# Mutating a minibinder against a RelE/StbE toxin

The target is a bacterial RelE/StbE replicon stabilization toxin.

Target sequence: MIYRIEFAKQAAKQLKALSSQEQQRIKSKIDALVSIPRPDGVVKLSGEEDLYRIRVGDYRIIYSIHDYQLLILVLKIGHRRDVYQ

Starting minibinder sequence: QSAEEAFDKLMNFASRPSVMKKLENDPKFAKKFAIEFKKNVISKLSYKEIMKLLKRYDLEVALTVIMVLENVFEDFEEAEQKADKSGFSPKAQ

Here is the predicted structure of the unmutated complex.
Amino acid sequence: MIYRIEFAKQAAKQLKALSSQEQQRIKSKIDALVSIPRPDGVVKLSGEEDLYRIRVGDYRIIYSIHDYQLLILVLKIGHRRDVYQ
Amino acid sequence: QSAEEAFDKLMNFASRPSVMKKLENDPKFAKKFAIEFKKNVISKLSYKEIMKLLKRYDLEVALTVIMVLENVFEDFEEAEQKADKSGFSPKAQ
Repeated sequence: MIYRIEFAKQAAKQLKALSSQEQQRIKSKIDALVSIPRPDGVVKLSGEEDLYRIRVGDYRIIYSIHDYQLLILVLKIGHRRDVYQ
Repeated sequence: QSAEEAFDKLMNFASRPSVMKKLENDPKFAKKFAIEFKKNVISKLSYKEIMKLLKRYDLEVALTVIMVLENVFEDFEEAEQKADKSGFSPKAQ
């Protein structure tokens, strides 16, 4: 089955705030979810909401899977580097 | 106070709109919050217990707190990943 990707308003803003290189890295990893929505190393955050977290370098991406609708909704994108200072 | 009471106090604090803004936009504030959360909650409750308790709160607040914790605690993420790799050790299963 093939899932479609949508971005919540907050996640879209967070993605746009990144450099072009990081946007491409993150989009590539997110696009891979279309074929493998629960990849190896994914962390399930909530069973009822079907929430998951993946890592792309120093970034964390939180998304939800809506199997009935074949939808992956990207909810938040955050960077660990923001706390080094 | 119990770890659950400390959790509820921190989450009620995080639910305030001005605090949510600071958690999202002020890295130093977010770090202070995360350290307090670790001291009073993470030291006493498992990751699974914390994720279960987060279901009691508005999803946006829960996601903000999760992201803050994930961003601050490299050791928390590293320990989780190491636990996954050692989850199929001979002694476990």

All structures and binding effects described here were predicted by computation, and none was measured.

## 1. E70D

The binder mutation E70D left predicted affinity essentially unchanged. Glu70, in the binder's fifth helix, had formed a salt bridge with target Arg53. The shorter aspartate kept that bridge and also engaged target Arg60 through its charge, its backbone and packing. These extra contacts brought no clear benefit, and the starting design remained the incumbent, the best design so far.

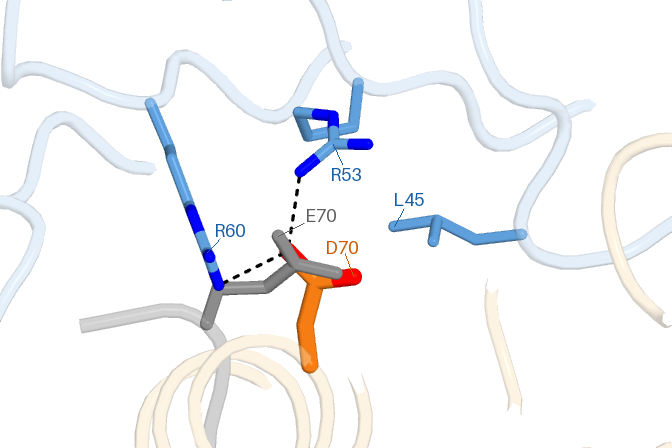
E70D is shown with the old side chain in gray, the new one in orange, and target Leu45, Arg53 and Arg60 in blue. In every panel, a dashed line is a polar contact in that particular model; the text follows the consensus of the predictions, so the two can differ.

## 2. E70K/N71Y/E74K

Predicted affinity fell with E70K/N71Y/E74K, and the variant was dropped. Binder Glu70 and Glu74 had paired with target Arg53 and Arg80, respectively, while binder Asn71 lay against Arg80. The new complex could not be placed reliably. Lysines facing arginines would plausibly turn attraction into repulsion, although the bulky tyrosine may also have contributed.

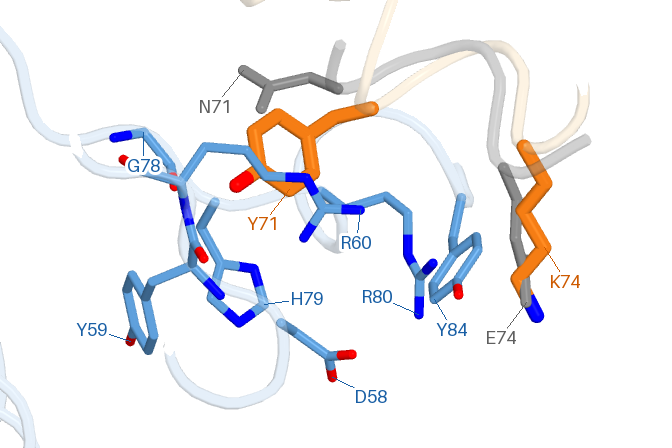
N71Y and E74K are laid onto the earlier design's pose, near target Arg60, His79 and Arg80.

## 3. L63F

L63F was predicted to be damaging and was not kept. Leu63, in the binder's fifth helix, had rested on target Ile62 and Leu75, whereas the variant had no dependable binding position. Phenylalanine is also hydrophobic, so its larger, rigid ring probably suited this patch poorly.

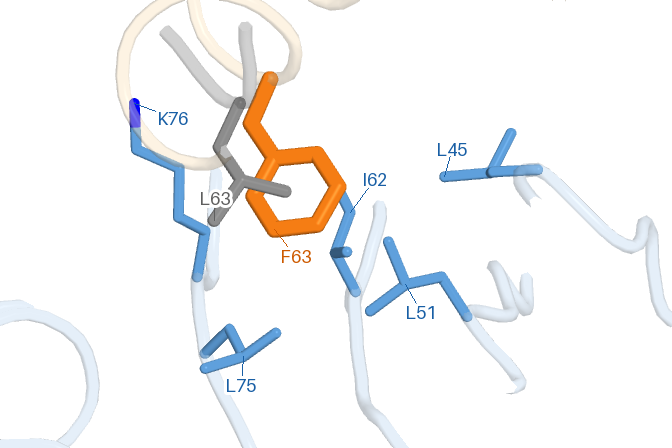
L63F is shown among target Leu51, Ile62 and Leu75.

## 4. I35L/L54F/I66L

Together, I35L/L54F/I66L were predicted to be tolerated, and the incumbent stayed. Binder positions 35 and 54 made no lasting target contact before or after. Binder Ile66 had grazed target Leu45 and Ile62, and leucine grazed only Leu45. Elsewhere, binder Thr64 gained a hydrogen bond to target Lys76 and binder Glu80 met target Leu45, while binder Glu74 lost target Arg80. These changes may have offset one another.

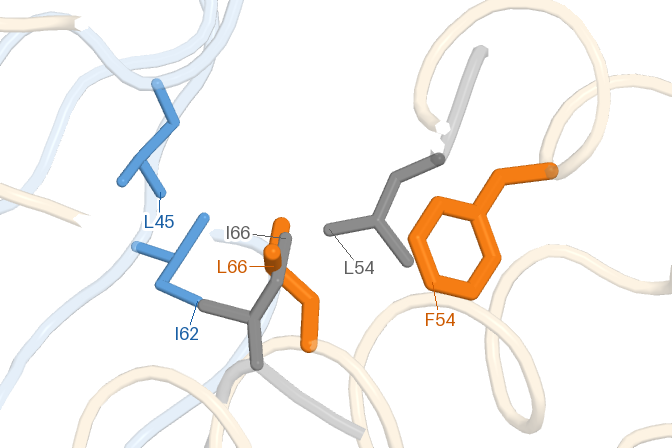
I66L and L54F are shown with target Leu45 and Ile62.

## 5. E80Q

E80Q made no appreciable difference to predicted affinity and was set aside. Glu80, in the binder's sixth helix, had only brushed target Val43, and glutamine made no persistent contact. The charge at this peripheral position appeared to matter little.

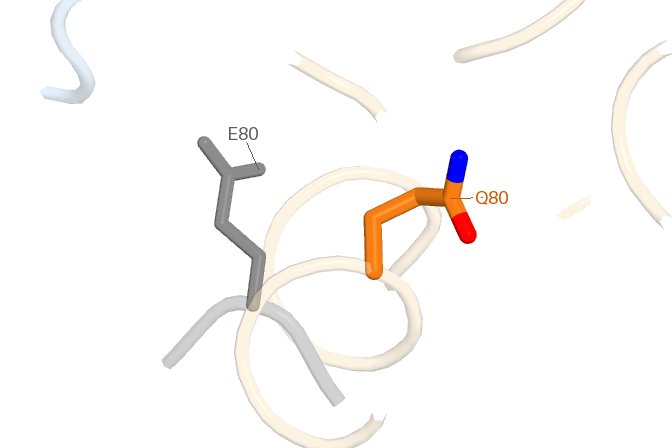
E80Q is shown with the old binder laid onto the new pose and no target residue close enough to be drawn.

## 6. Q81M

Predicted affinity held level with Q81M, so the incumbent stood. Binder Gln81, also in the sixth helix, had no regular partner on the target, and methionine just reached target Val43. So glancing a contact probably buried too little hydrophobic surface to help.

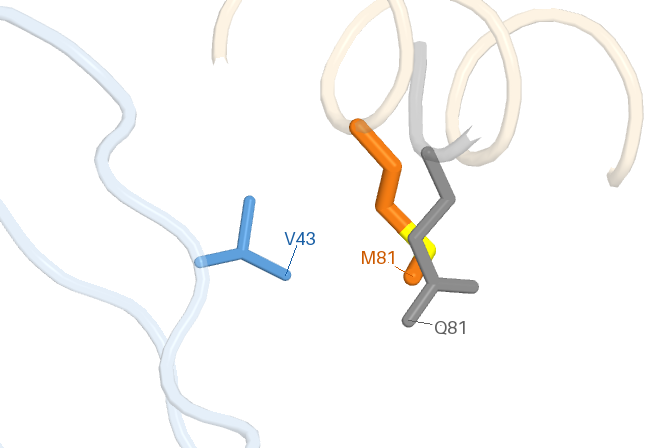
Q81M is shown near target Val43, with the old binder laid onto the new pose.

## 7. P27F

P27F was predicted to be tolerated but was not adopted. Pro27, in the binder's third helix, had leaned on target Asp82, whereas phenylalanine only skimmed target Tyr84. The binder shifted, gaining a hydrogen bond from its Thr64 to target Lys76 and losing one from its Glu60 to target Gln10. Neither the proline nor that Glu60 bond appeared essential.

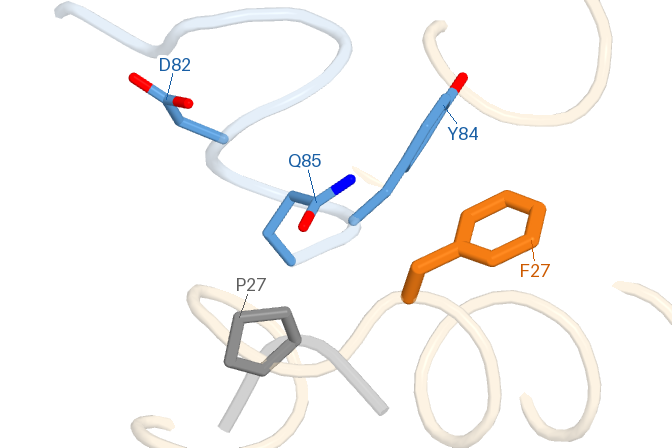
P27F is shown beside target Asp82, Tyr84 and Gln85.

## 8. L63M

With L63M, predicted affinity fell, and leucine was retained. Binder Leu63 had packed against target Ile62 and Leu75, but the methionine variant gave no trustworthy arrangement. Since both a flexible chain and an aromatic ring had fared worse, this patch seemed to favor leucine's branched shape over hydrophobicity alone.

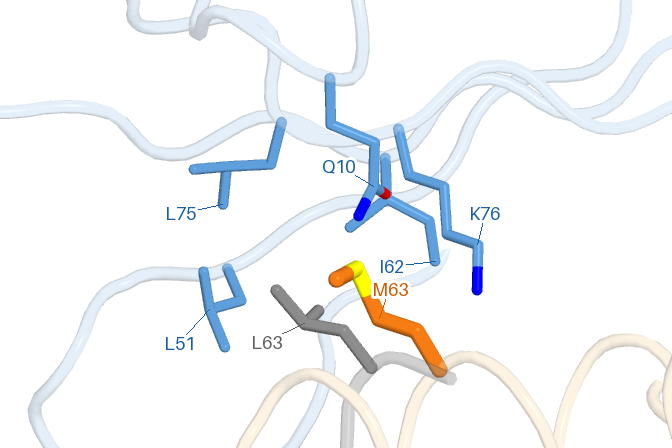
L63M is shown with target Ile62, Leu75 and Lys76.

## 9. E60K

The charge reversal E60K was predicted to be damaging and was discarded. Glu60, in the binder's fifth helix, had hydrogen-bonded to target Gln10, and with lysine the complex became uncertain. Variant 7 had lost that bond without penalty, so a likelier cause was the positive charge introduced near target Lys76.

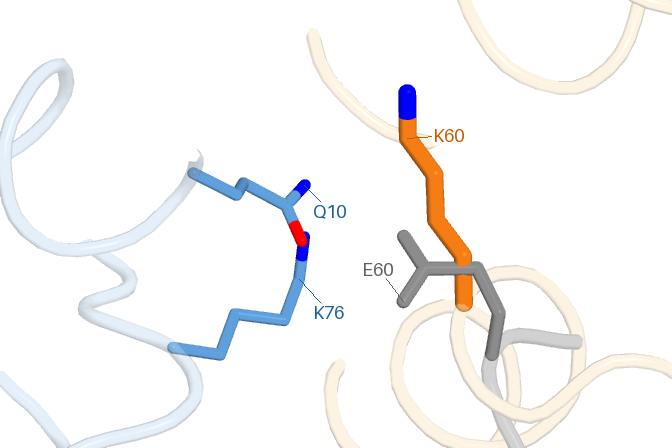
E60K is shown near target Gln10 and Lys76.

## 10. K55N/E70D

K55N/E70D left predicted affinity about where it was, and the incumbent remained. Lys55, in the binder's fourth helix, had lightly touched target Glu48, and asparagine made similarly faint contact with target Ser46, Gly47 and Glu48. Binder Asp70 again bridged target Arg53 and Arg60. As the binder shifted, its Asn71 gained a hydrogen bond to the backbone of target His79, and its Glu60 lost target Gln10. Once more, additional polar contacts at position 70 came with no net gain.

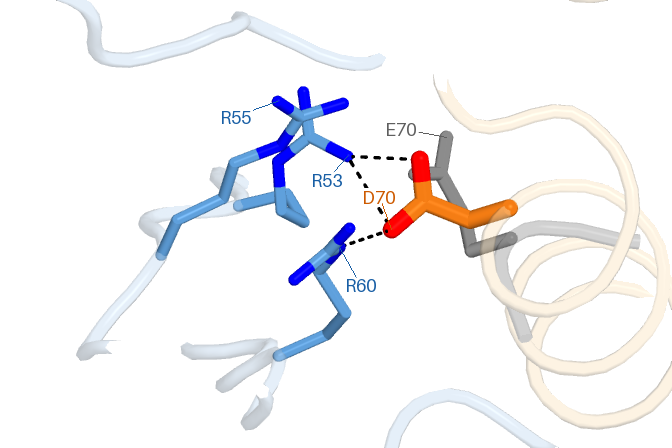
E70D is shown with target Arg53, Arg55 and Arg60.

## 11. V72K

V72K lowered predicted affinity and was rejected. Val72, late in the binder's fifth helix, had made a hydrophobic contact with target Val83. No reliable complex emerged with lysine, whose long, charged side chain was presumably a poor partner for valine.

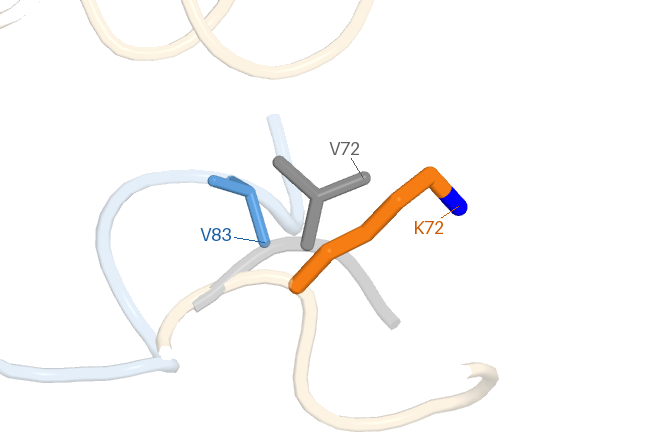
V72K is laid onto the earlier design's pose, beside target Val83.

## 12. E24D

Predicted affinity rose with E24D, and this variant became the incumbent. Glu24, in the binder's second helix, had formed a hydrogen bond to target Gln10 and a salt bridge with target Lys76. Aspartate kept only the bridge, and binder Glu74 stopped packing on target Arg80. These losses did not explain the gain, though a shorter side chain may give up less freedom when it pairs with lysine.

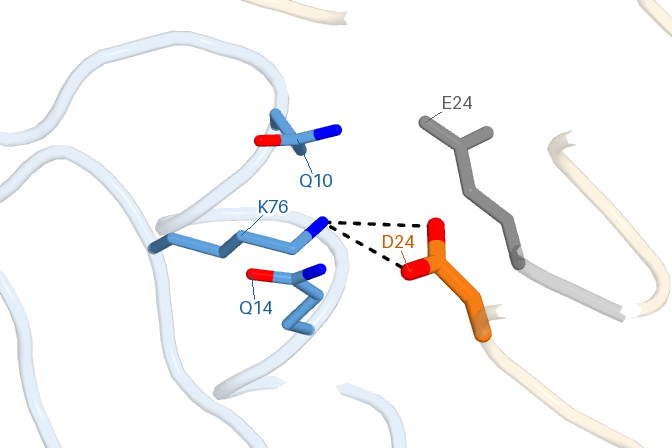
E24D is shown with target Gln10, Gln14 and Lys76.

## 13. M67R

M67R was predicted to be severely damaging, so methionine stayed. Met67, in the binder's fifth helix, had nestled among target Arg60, Ile62, Lys76 and Gly78, and the variant could not be positioned with confidence. Methionine can pack against the hydrocarbon stems of basic residues without repelling their tips. Arginine probably forced a positive charge into this snug, already basic site.

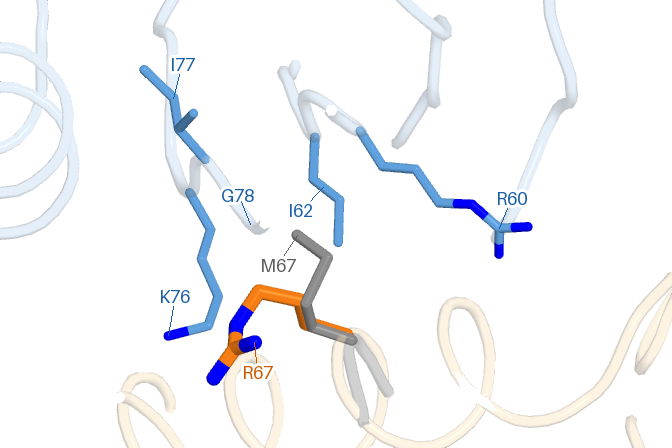
M67R is laid onto the earlier design's pose, among target Arg60, Ile62, Lys76 and Gly78.

## 14. E70M/E78V

Predicted affinity rose sharply with E70M/E78V, which became the incumbent. In the previous incumbent, binder Glu70 had bridged target Arg53 and Arg60. Methionine gave up those bridges, kept the backbone hydrogen bond to Arg60, and packed against target Leu45, Arg53 and Ile62. Binder position 78 had no stable target contact before or after, while binder Glu74 gained a salt bridge with target Arg55.

Burying hydrophobic surface may have been worth more than the lost ion pairs, which must compete with water. However, neither mutation was tested alone, so the credit belonged to the pair.

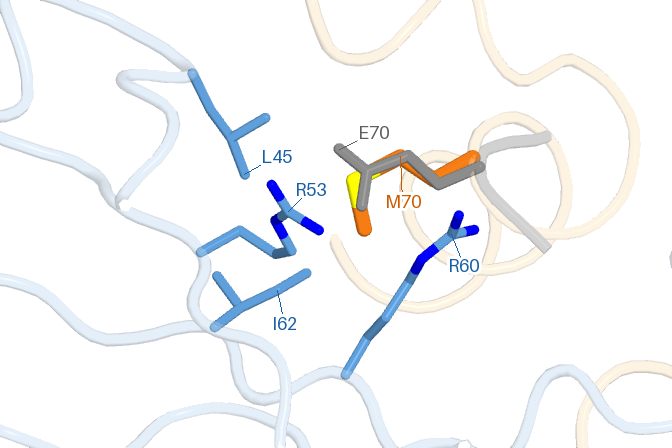
E70M is shown with target Leu45, Arg53, Arg60 and Ile62.

## 15. E77K

E77K reduced predicted affinity and was not carried forward. Glu77, in the binder's sixth helix, had formed salt bridges with target Arg53, Arg55 and Arg60. Lysine lost them and placed its positive charge close to Arg55, making repulsion a likely cause.

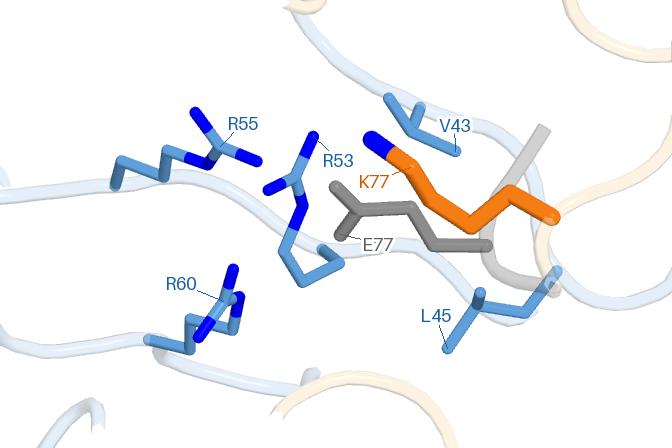
E77K is shown near target Arg53, Arg55 and Arg60.

## 16. I35L/I66L/D84E

I35L/I66L/D84E was predicted to be advantageous and became the incumbent. Binder positions 35 and 84 still lacked steady target contacts, and binder Leu66 grazed target Leu45 without isoleucine's light touch on target Ile62. The larger changes lay elsewhere: binder Glu77 now packed on target Val43 and Leu45, and binder Val78 on Val43. Meanwhile, binder Met70 left Leu45, and binder Glu74 and Glu77 lost their bridges to target Arg55.

The benefit may have come indirectly, from a better-seated sixth helix. Variant 4 had included I35L and I66L without gain, but its background and third mutation differed, so D84E could not be singled out.

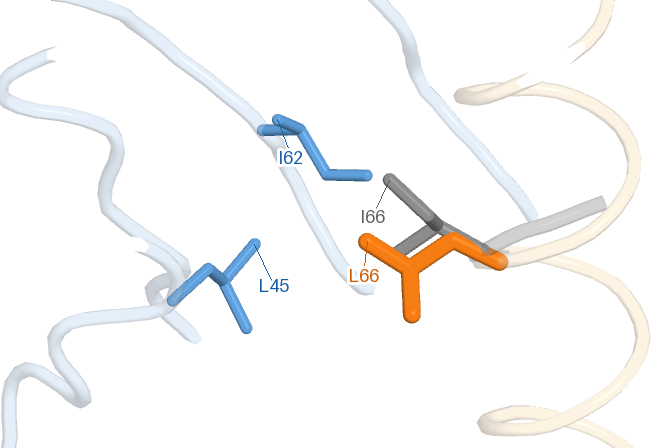
I66L is shown beside target Leu45 and Ile62.

## 17. L66E/D75S

Predicted affinity fell steeply with L66E/D75S, and the incumbent was kept. Binder Leu66 had been in marginal contact with target Leu45, as had Asp75, in a binder loop, with target Arg55. The variant yielded no credible complex, and such slight contacts hardly explained the loss. Glutamate may have disturbed the binder's own hydrophobic packing, or serine may have altered the loop.

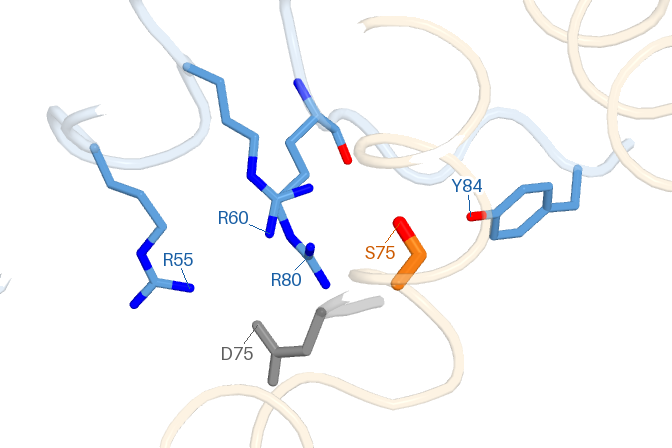
D75S is laid onto the earlier design's pose, near target Arg55, Arg60 and Arg80.

## 18. E77P

E77P was predicted to be advantageous and became the incumbent. Binder Glu77 had packed on target Val43 and Leu45 while bridging target Arg53 and Arg60, and proline kept only the packing. Elsewhere, binder Pro27 met target Arg81, the backbone of binder Glu74 hydrogen-bonded to target Arg55, and binder Gln81 bonded to the backbone of target Lys44. Binder Met70 stopped packing on Arg60.

Proline is often well accepted near the start of a helix, and here it may have stiffened the backbone while offering a nonpolar ring. The bridges seemed dispensable, which supported repulsion as the trouble with E77K.

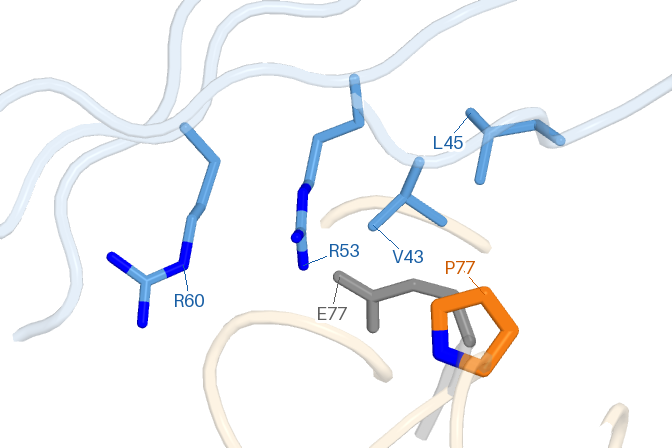
E77P is shown with target Val43, Leu45, Arg53 and Arg60.

## 19. D24G/N71P/P77V

D24G/N71P/P77V caused a large fall in predicted affinity and was discarded. Binder Asp24 had paired with target Lys76, binder Asn71 had held target Arg80 through packing and a backbone hydrogen bond, and binder Pro77 had covered target Val43 and Leu45. The variant's placement was unreliable. Glycine removed a charge, proline could have distorted the fifth helix, and valine lacked proline's rigidity, but their effects could not be separated.

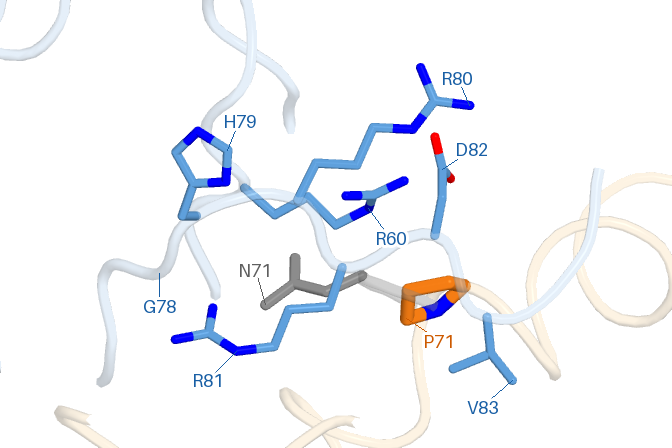
N71P is shown near target His79, Arg80 and Arg81.

## The final design and what the target wants

The best design was variant 18, which carried E24D/I35L/I66L/E70M/E77P/E78V/D84E. Its predicted affinity was far above that of the starting design, and its interface was modelled with confidence.

Final sequence: QSAEEAFDKLMNFASRPSVMKKLDNDPKFAKKFALEFKKNVISKLSYKEIMKLLKRYDLEVALTVLMVLMNVFEDFPVAEQKAEKSGFSPKAQ

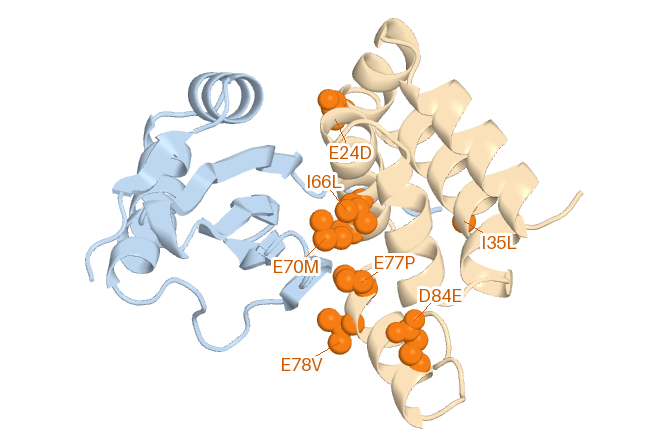
The whole final complex is shown with the target in pale blue, the binder in pale orange, and side chains that differ from the start as orange spheres.

The predictions favored a well-fitted hydrophobic center on the binder's fifth helix. Leu63 covered target Ile62 and Leu75, Met67 lay against target Arg60, Ile62 and Lys76 to Gly78, and Met70, introduced together with Val78, packed on target Arg53 and Ile62. On the sixth helix, compact nonpolar residues suited the neighboring patch, with binder Pro77 on target Val43 and Leu45, and binder Val78 on Val43.

Around this center, the favored design offered acidic or polar groups. Binder Asp24 and Thr64 engaged target Lys76, and binder Asn71 and Glu74 held target Arg80. Binder Tyr47 and Gln81 hydrogen-bonded to the target backbone at Leu45 and Lys44, respectively. Binder Lys55 paired with target Glu48, so positive charge had a place where an acidic partner was available.

The predictions argued against basic side chains at binder positions 60, 67, 72 and 77, and against phenylalanine or methionine at 63. Less certainly, because they came with other mutations, they discouraged lysines at 70 and 74, glutamate at 66 and proline at 71. Overall, they favored close nonpolar packing and the avoidance of added positive charge over accumulating salt bridges to the target's arginines.